# Nanobody side chains against an NTF2 fold immunity protein

The chemical problem at this site was how to grip a surface built mostly of β-strands, where exposed aromatic rings lie among charged side chains and backbone groups available for hydrogen bonding. The target was an NTF2 fold immunity protein from Bacteroidota, possibly a single domain of it, and the binder was a 120-residue nanobody. All structures and binding outcomes here were computed, and none was measured.

Target sequence: MSKKETLVNPNPEIDGYISNAETAIKIAEAVWLPIYGEGIYNKKPFKAELKDSIWVVEGTVSPDKLGGAPYLRIQKKDGKILEVTHFQ

Starting nanobody: QVQLQESGGGLVQPGGSLRLSCAASGSLSSIFLMGWYRQTPGNQRELVATIMALGSTNYADSLKGRFTISRENAENTVYLQMNSLKPEDTAIYYCKYTAVKRRNSQEHYWGQGTQVTVSS

This is the structural model for those sequences.
């Protein structure tokens, strides 16, 4: 039974479209996957922190591999991608 | 232009501790990875530990529990706390920073190395 939907992010043009870490992570996965392939899922969990209206999103280095995880910076406001890389 | 310099090395007895530091002599932005490597004569450099911008760490298996990497992002400084040192830990220790540059290219910066000697 559906209830009337309530907007979770009612003013996205003011508060930013990338409103939480979970959303930033989903965007990062979507950006990384076509570039780096499914190997990115060996680098979970993915983490995001907001600093100065920019989401920093990165993977976790695998215990059975030295170095290497995907990385992305994206603006909270409009999703502009600032940097994308994967080291190694 | 940017140079990394290690400090904190030296001579220590087995079972002792040392804390290595690495600092940059220039302005670096977007440093997503910092790490420590070590090298003995005649061998390739081997990874000791790395730490990402949000604190995810990776250690060489043989060093878990004895060495701890940490970073201070405000000053672009990385540390290596080395405890319970053994003679086999004797090596030149190098720090390495990896930064994202324009067009998402990576640039790698190496320090000049600091000697750690563990000997009775």
């Amino acid at each position: 039974m559906s209830k009337k939907e309530t907007l979770v992010n009612p003013n996205p043009e003011i508060d930013g479209y990338i409103s939480n870490a979970e959303t930033a992570i989903k965007i990062a996965e979507a950006v990384w996957l076509p570039i780096y392939g499914e190997g990115i899922y060996n680098k979970k969990p993915f983490k995001a922190e907001l600093k100065d209206s920019i989401w920093v999103v990165e993977g976790t280095v695998s215990p059975d591999k030295l170095g290497g995880a995907p990385y992305l910076r994206i603006q909270k406001k409009d999703g502009k991608i600032l940097e994308v890389t994967h080291f190694q | 232009q940017v140079q990394l310099q290690e400090s904190g090395g030296g001579l220590v007895q087995p079972g002792g501790s040392l804390r290595l530091s690495c600092a940059a002599s220039g302005s670096l932005s977007s440093i997503f990875l910092m790490g420590w490597y070590r090298q003995t004569p005649g061998n390739q450099r081997e990874l000791v530990a790395t730490i990402m911008a949000l604190g995810s760490t990776n250690y060489a298996d043989s060093l878990k529990g004895r060495f701890t990497i940490s970073r201070e992002n405000a000053e672009n400084t990385v540390y290596l706390q080395m405890n319970s040192l053994k003679p086999e830990d004797t090596a030149i220790y190098y720090c390495k920073y990896t930064a994202v540059k324009r067009r998402n290219s990576q640039e790698h910066y190496w320090g000049q190395g600091t000697q750690v000697t563990v000997s009775s």

Numbering runs sequentially along each chain, without an antibody scheme. At the start, the binder's CDR1 lay against target Y71 and F87, its CDR2 against the strands bearing K47 and E58, and its CDR3 along E83 to T85. Each round was compared with the baseline, the best design up to that point.

## 1. L33T, S56N, V100A and Q106P

These substitutions were together predicted to impair binding. No reliable pose emerged, and the starting design remained the baseline. Binder L33 had rested on target F87, V100 had covered Y71, E83 and T85, and S56 and Q106 had hydrogen-bonded to the V61 backbone and T85, respectively. Smaller side chains at 33 and 100 may have reduced packing, and proline has no side-chain hydrogen-bonding group, but the effects could not be separated.

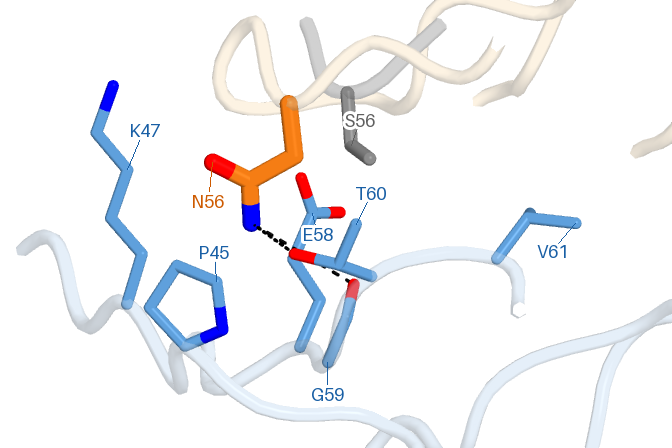
Binder S56N near target K47, E58, T60 and V61, with the old side chain gray, the new one orange and target residues blue. Only one of the repeated predictions is pictured each time, with dashes for its possible hydrogen bonds; the text follows the consensus of the predictions, so the two can differ.

## 2. F32T and G55N

This pair outperformed the starting design in silico and became the baseline. In CDR1, F32 had contacted target Y71, T85 and F87, and the smaller threonine kept both aromatic partners while releasing T85. In CDR2, G55 had grazed target E58, and asparagine only brushed K47 and E58.

Nearby, binder M52 gained packing on target Y71, and binder S56 exchanged its contacts with T60 and V61 for hydrogen bonds to E58. Removing the ring may have let the loops settle differently, although this round alone could not assign credit.

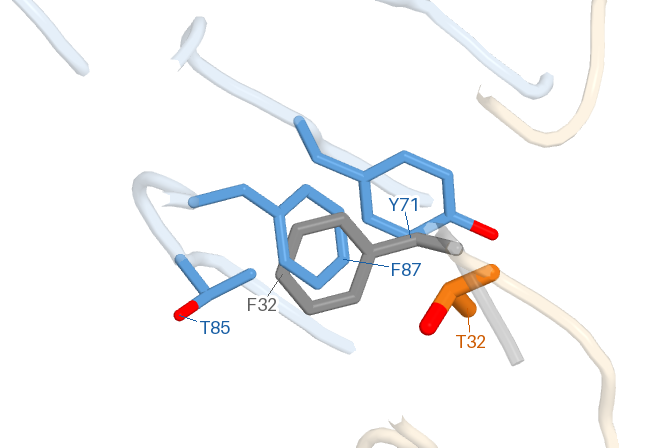
Binder F32T beside target Y71, T85 and F87.

## 3. S30N, A53V, R102G and N104D

The combination was predicted to improve binding and was carried forward as the baseline. In CDR3, N104 had packed on target V84 and hydrogen-bonded to its backbone. Aspartate instead packed on Y36, hydrogen-bonded to Y36 and T85, and paired backbone to backbone with V84. A carboxylate is a good acceptor for such tyrosine and threonine hydroxyls. Binder R102 had made no lasting contact, whereas glycine also bonded to the V84 backbone, perhaps because it can adopt unusual backbone angles.

In CDR2, V53 kept alanine's backbone bond to target E58 and added packing on V56, while binder S56 gained a bond to K47. Binder N30 only skimmed target R73 and E83. Any of these changes could have contributed.

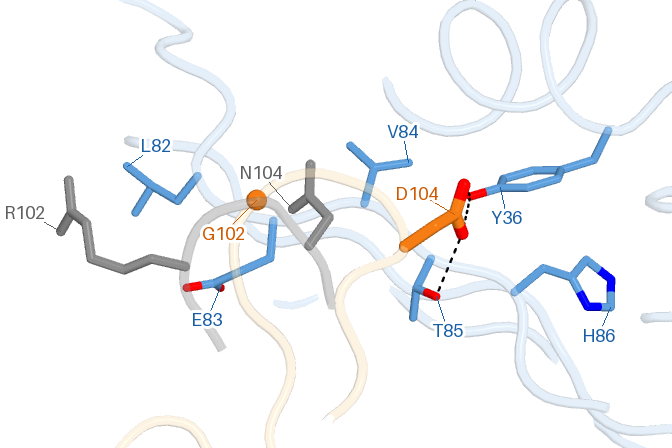
Binder N104D and R102G near target Y36, V84 and T85.

## 4. T32N and V100I

The variant underperformed the baseline by a wide margin in silico. Binder N32 still touched target F87 but replaced threonine's packing on Y71 with a hydrogen bond. I100 kept valine's contacts with E83, T85 and F87 and also reached Y71. Meanwhile, binder M52 lost Y71, S56 lost its K47 bond and G102 lost its V84 bond. The new contacts may have come at the cost of the surrounding fit.

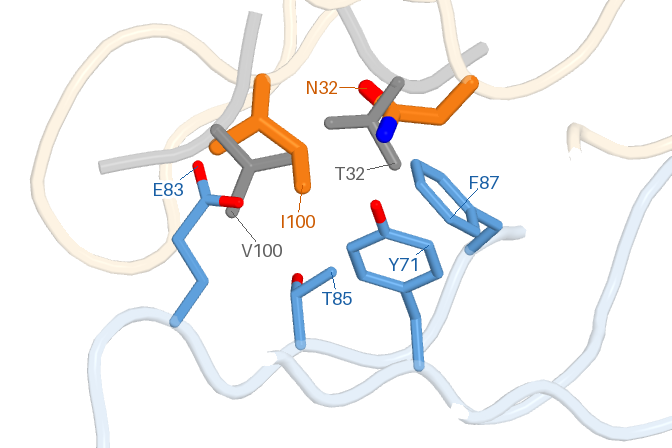
Binder V100I and T32N beside target Y71, E83, T85 and F87.

## 5. N30G, L33S, L54E and D104N

These substitutions were predicted to be highly damaging, and the complex could not be modelled with confidence. Binder L54 had lain across target K47, A48, E49, V56 and E58, so glutamate there would bring negative charge close to two acids. L33S also removed a hydrophobic partner for target F87, D104N neutralized the group bonded to Y36 and T85, and N30G removed a marginal contact. No single cause was isolated.

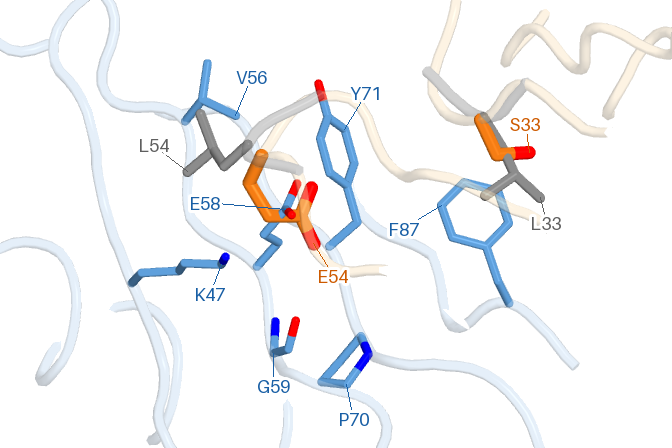
Binder L54E and L33S, laid onto the baseline pose, near target K47, V56, E58 and F87.

## 6. T32S, L33P, L54E and G102A

Predicted binding was severely impaired by this set, and no dependable pose was found. Besides repeating the acid at binder position 54, it altered both CDR1 side chains that packed on target F87. Alanine at 102 may also have restricted the backbone that bonded to target V84.

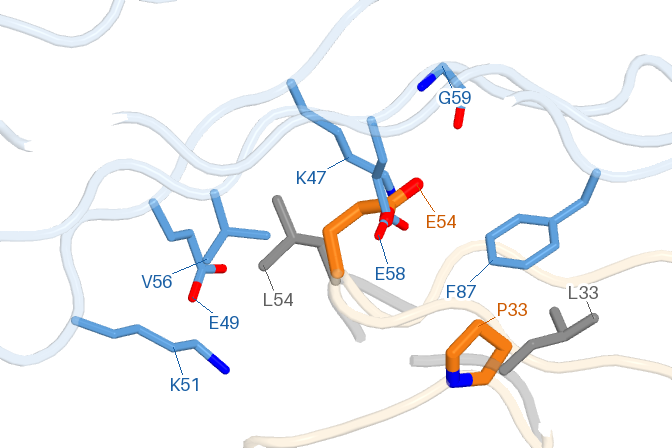
Binder L54E and L33P, laid onto the baseline pose, near target K47, E49, E58 and F87.

## 7. L54Y, S56T, T98S and G102L

This design greatly underperformed in silico and had no trustworthy pose. Tyrosine may have been too bulky for the surface that binder L54 occupied. A branched threonine could have disturbed the bonds from binder S56 to target K47, E58 and G59, and leucine would limit the flexibility of G102. Binder T98 had only grazed target F87. These explanations remained untested individually.

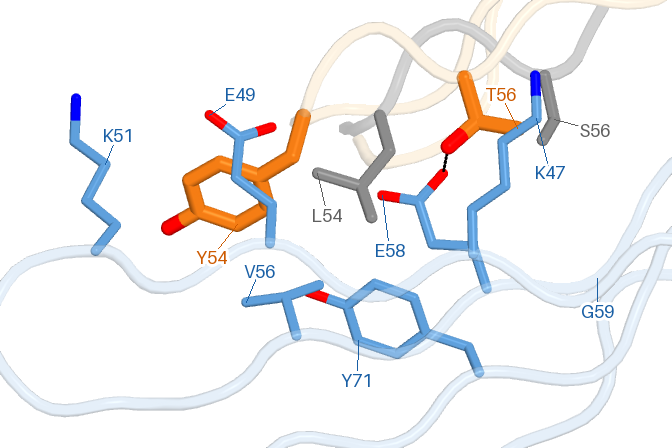
Binder L54Y and S56T near target K47, E49, V56, E58 and G59.

## 8. D104G

On its own, this substitution was predicted to impair binding. Aspartate's bonds to target Y36, T85 and V84 disappeared, leaving glycine in faint contact with E83 to T85. Binder G102 also lost its V84 bond, and M52 lost Y71. The aspartate side chain therefore appeared to help position the CDR3 backbone as well as making its own contacts.

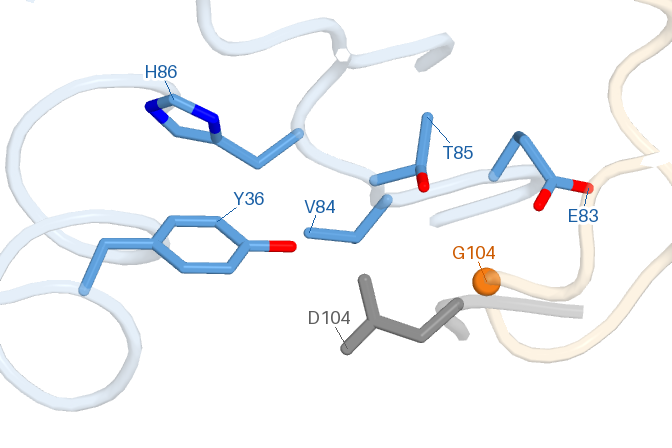
Binder D104G near target Y36, V84 and T85.

## 9. L33M and V100L

Although chemically conservative, the pair was predicted to be very damaging. No convincing pose resulted. Binder L33 and V100 had both packed on target F87, with V100 also covering E83 and T85. Both replacements were hydrophobic, which suggested that shape mattered at one or both positions.

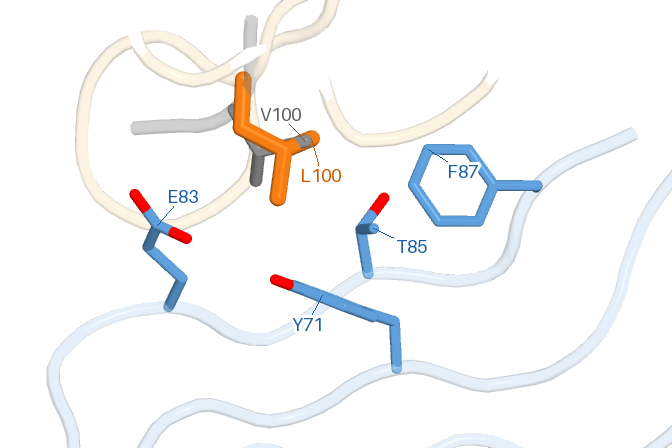
Binder V100L beside target Y71, E83, T85 and F87.

## 10. T32S, N55K, R103K and D104A

In silico, this variant underperformed heavily. Alanine at 104 lost aspartate's hydrogen bonds and only grazed target T85. Serine at 32, lacking threonine's methyl group, lost Y71 and kept just a trace of contact with F87. Binder K55 remained marginal, and K103 gave up arginine's light contact with target I35 and V84. The supporting contacts of binder M52, S56 and G102 lost in round 4 were lost again. The trimming at 32 and 104 offered the likeliest explanation.

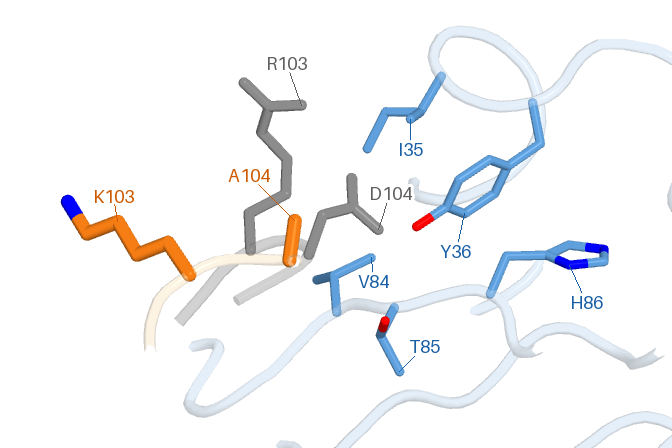
Binder D104A and R103K near target I35, Y36, V84 and T85.

## 11. L54F

This single substitution was predicted to impair binding severely. It was enough to leave the complex without a reliable pose. Leucine had packed on target V56 and its neighbours while its backbone bonded to K47 and E58. Phenylalanine is also hydrophobic, so the larger, rigid ring probably did not fit with that backbone in place.

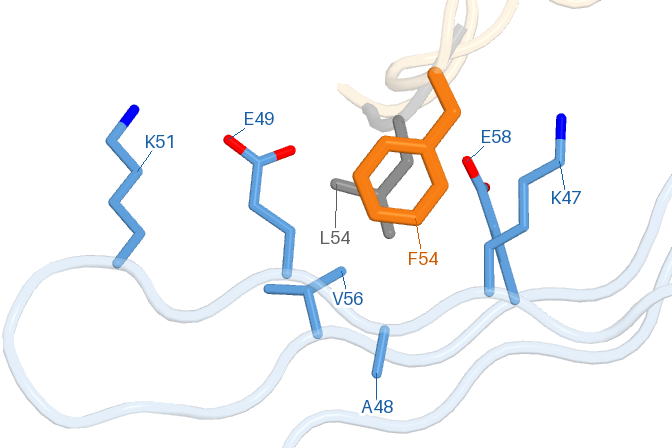
Binder L54F among target K47, A48, E49, V56 and E58.

## 12. D104N

Restoring asparagine was predicted to be damaging. The amide kept the hydrogen bonds to target Y36 and T85, and the backbone bond to V84 survived. However, packing on Y36 and the bond from binder G102 to V84 were lost, while binder V100 gained contact with Y71. Together with round 8, this supported aspartate specifically, perhaps because a charged acceptor holds the hydroxyls more firmly.

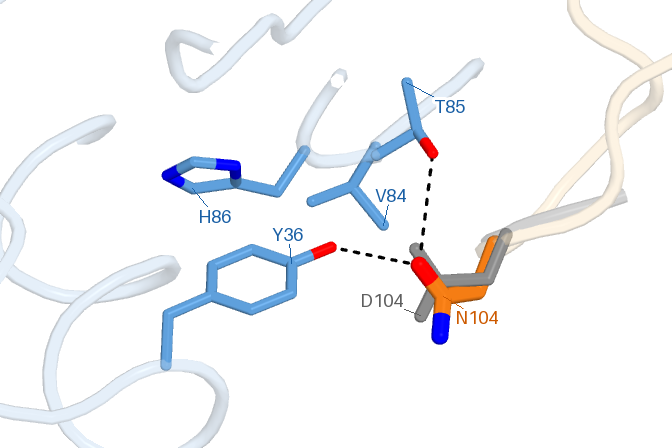
Binder D104N near target Y36, V84 and T85.

## 13. L54Q and V100H

These substitutions strongly underperformed the baseline in silico. The modelling gave no credible pose. Both put polar groups where aliphatic side chains had packed, binder L54 around target V56 and V100 against E83, T85 and F87. Glutamine is neutral, so charge repulsion could not explain every setback involving position 54, and loss of leucine's fit was the more consistent inference.

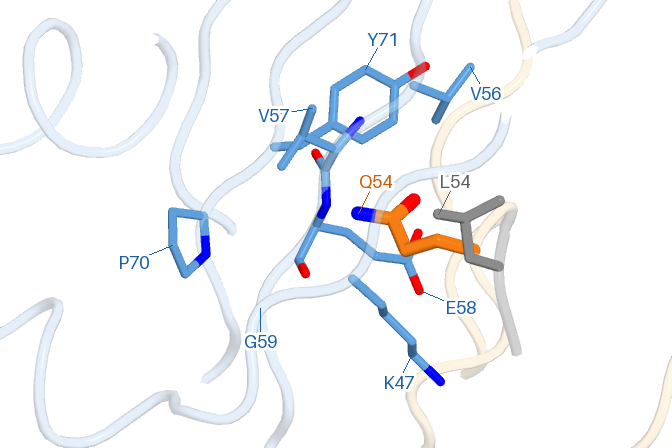
Binder L54Q, laid onto the baseline pose, near target K47, V56 and E58.

## 14. E107Y

This CDR3 substitution was predicted to be advantageous and set a new baseline. Neither glutamate nor tyrosine made steady contact with the target, and the only gain was packing of binder V53 on target Y71. An effect on loop conformation or overall charge was possible, but the contacts did not explain the result.

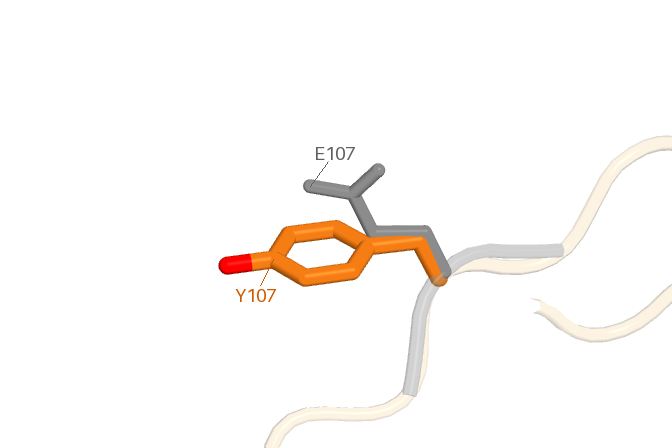
Binder E107Y, with no target residue close enough to be drawn.

## 15. L28I and T32F

The pair was predicted to impair binding greatly. Binder position 28 stayed away from the target with either side chain. Phenylalanine at 32 kept the contacts with target Y71 and F87 and regained T85, but binder V100 lost F87. The ring may have competed with CDR3 for the same surface.

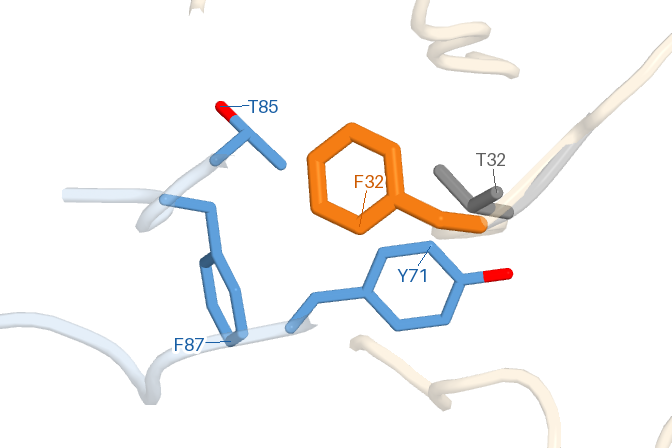
Binder T32F beside target Y71, T85 and F87.

## 16. I31V and T32F

This variant also underperformed in silico, though less sharply. Neither residue at binder position 31 held a target contact, and F32 again spanned Y71, T85 and F87. Binder V100 shifted from target F87 to Y71, and Q106 lost F87 too, again suggesting displacement of CDR3.

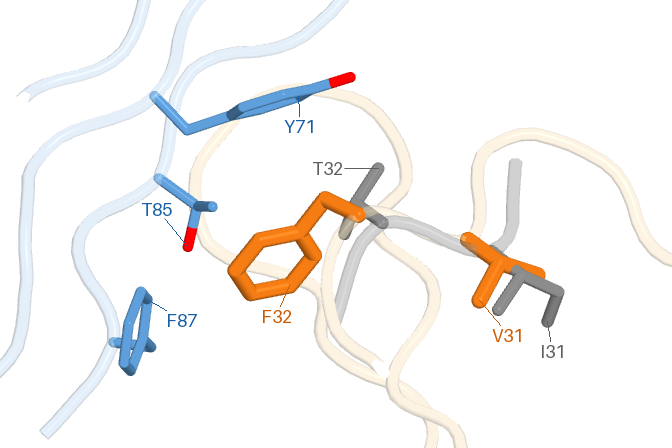
Binder T32F and I31V, with target Y71, T85 and F87.

## 17. L33P and N55A

Together these substitutions were predicted to be severely damaging. Proline still packed on target F87, while alanine lost asparagine's light contact with K47 and E58. Binder T32 lost both Y71 and F87, M52 exchanged A69 for V61, and V53 gained packing on E58 and F87. Proline may have distorted CDR1, although its role was not isolated.

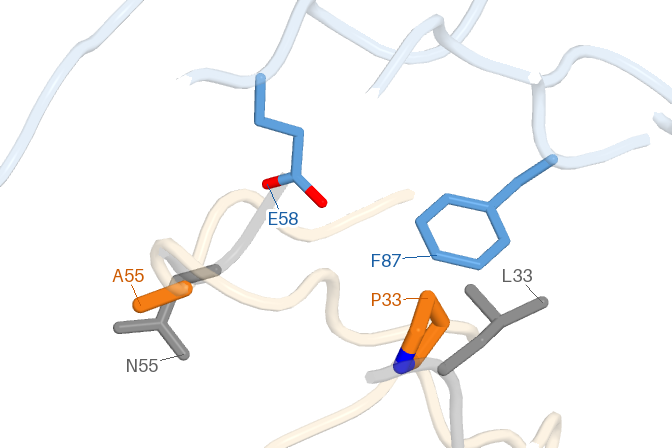
Binder L33P and N55A near target E58 and F87.

## 18. T32F

Alone, this reversion underperformed the baseline in silico. Phenylalanine added target T85 to threonine's contacts, but binder V100 and Q106 lost F87, with V100 gaining Y71. This supported threonine's contribution in round 2, probably through leaving room for CDR3. It also suggested that L28I had deepened the loss in round 15, for reasons the contacts did not reveal.

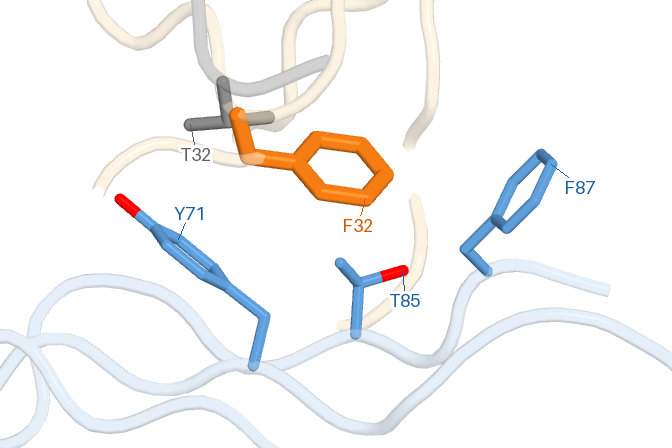
Binder T32F against target Y71, T85 and F87.

## What the predictions favored

The best design was that of round 14, carrying S30N, F32T, A53V, G55N, R102G, N104D and E107Y. It far outperformed the starting nanobody in silico, and its interface was predicted with confidence.

Final nanobody: QVQLQESGGGLVQPGGSLRLSCAASGSLSNITLMGWYRQTPGNQRELVATIMVLNSTNYADSLKGRFTISRENAENTVYLQMNSLKPEDTAIYYCKYTAVKGRDSQYHYWGQGTQVTVSS

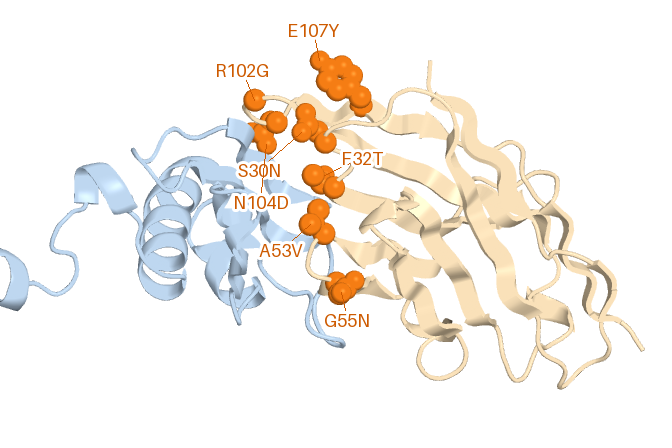
The final complex, with the target pale blue, the binder pale orange and side chains that differ from the start as orange spheres.

The predictions favored sharing target Y71 and F87 among small or medium side chains, with binder T32, L33, M52, V53 and V100 each packing on one or both. In CDR2, they favored leucine at 54 over target V56, with its backbone and binder S56 bonding to K47 and E58. In CDR3, they favored aspartate at 104 for the hydroxyls of target Y36 and T85, alongside G102 on the V84 backbone. Tyrosine at 107 was preferred to glutamate without touching the target.

The clearest things to avoid were phenylalanine at binder position 32 or 54 and loss of the carboxylate at 104. Every other replacement at 33, 54, 56 or 100, and of G102, also came in a design predicted to bind less well, though always with other substitutions. Overall, the modelled target preferred compact packing that left room for neighbouring loops and their backbone hydrogen bonds.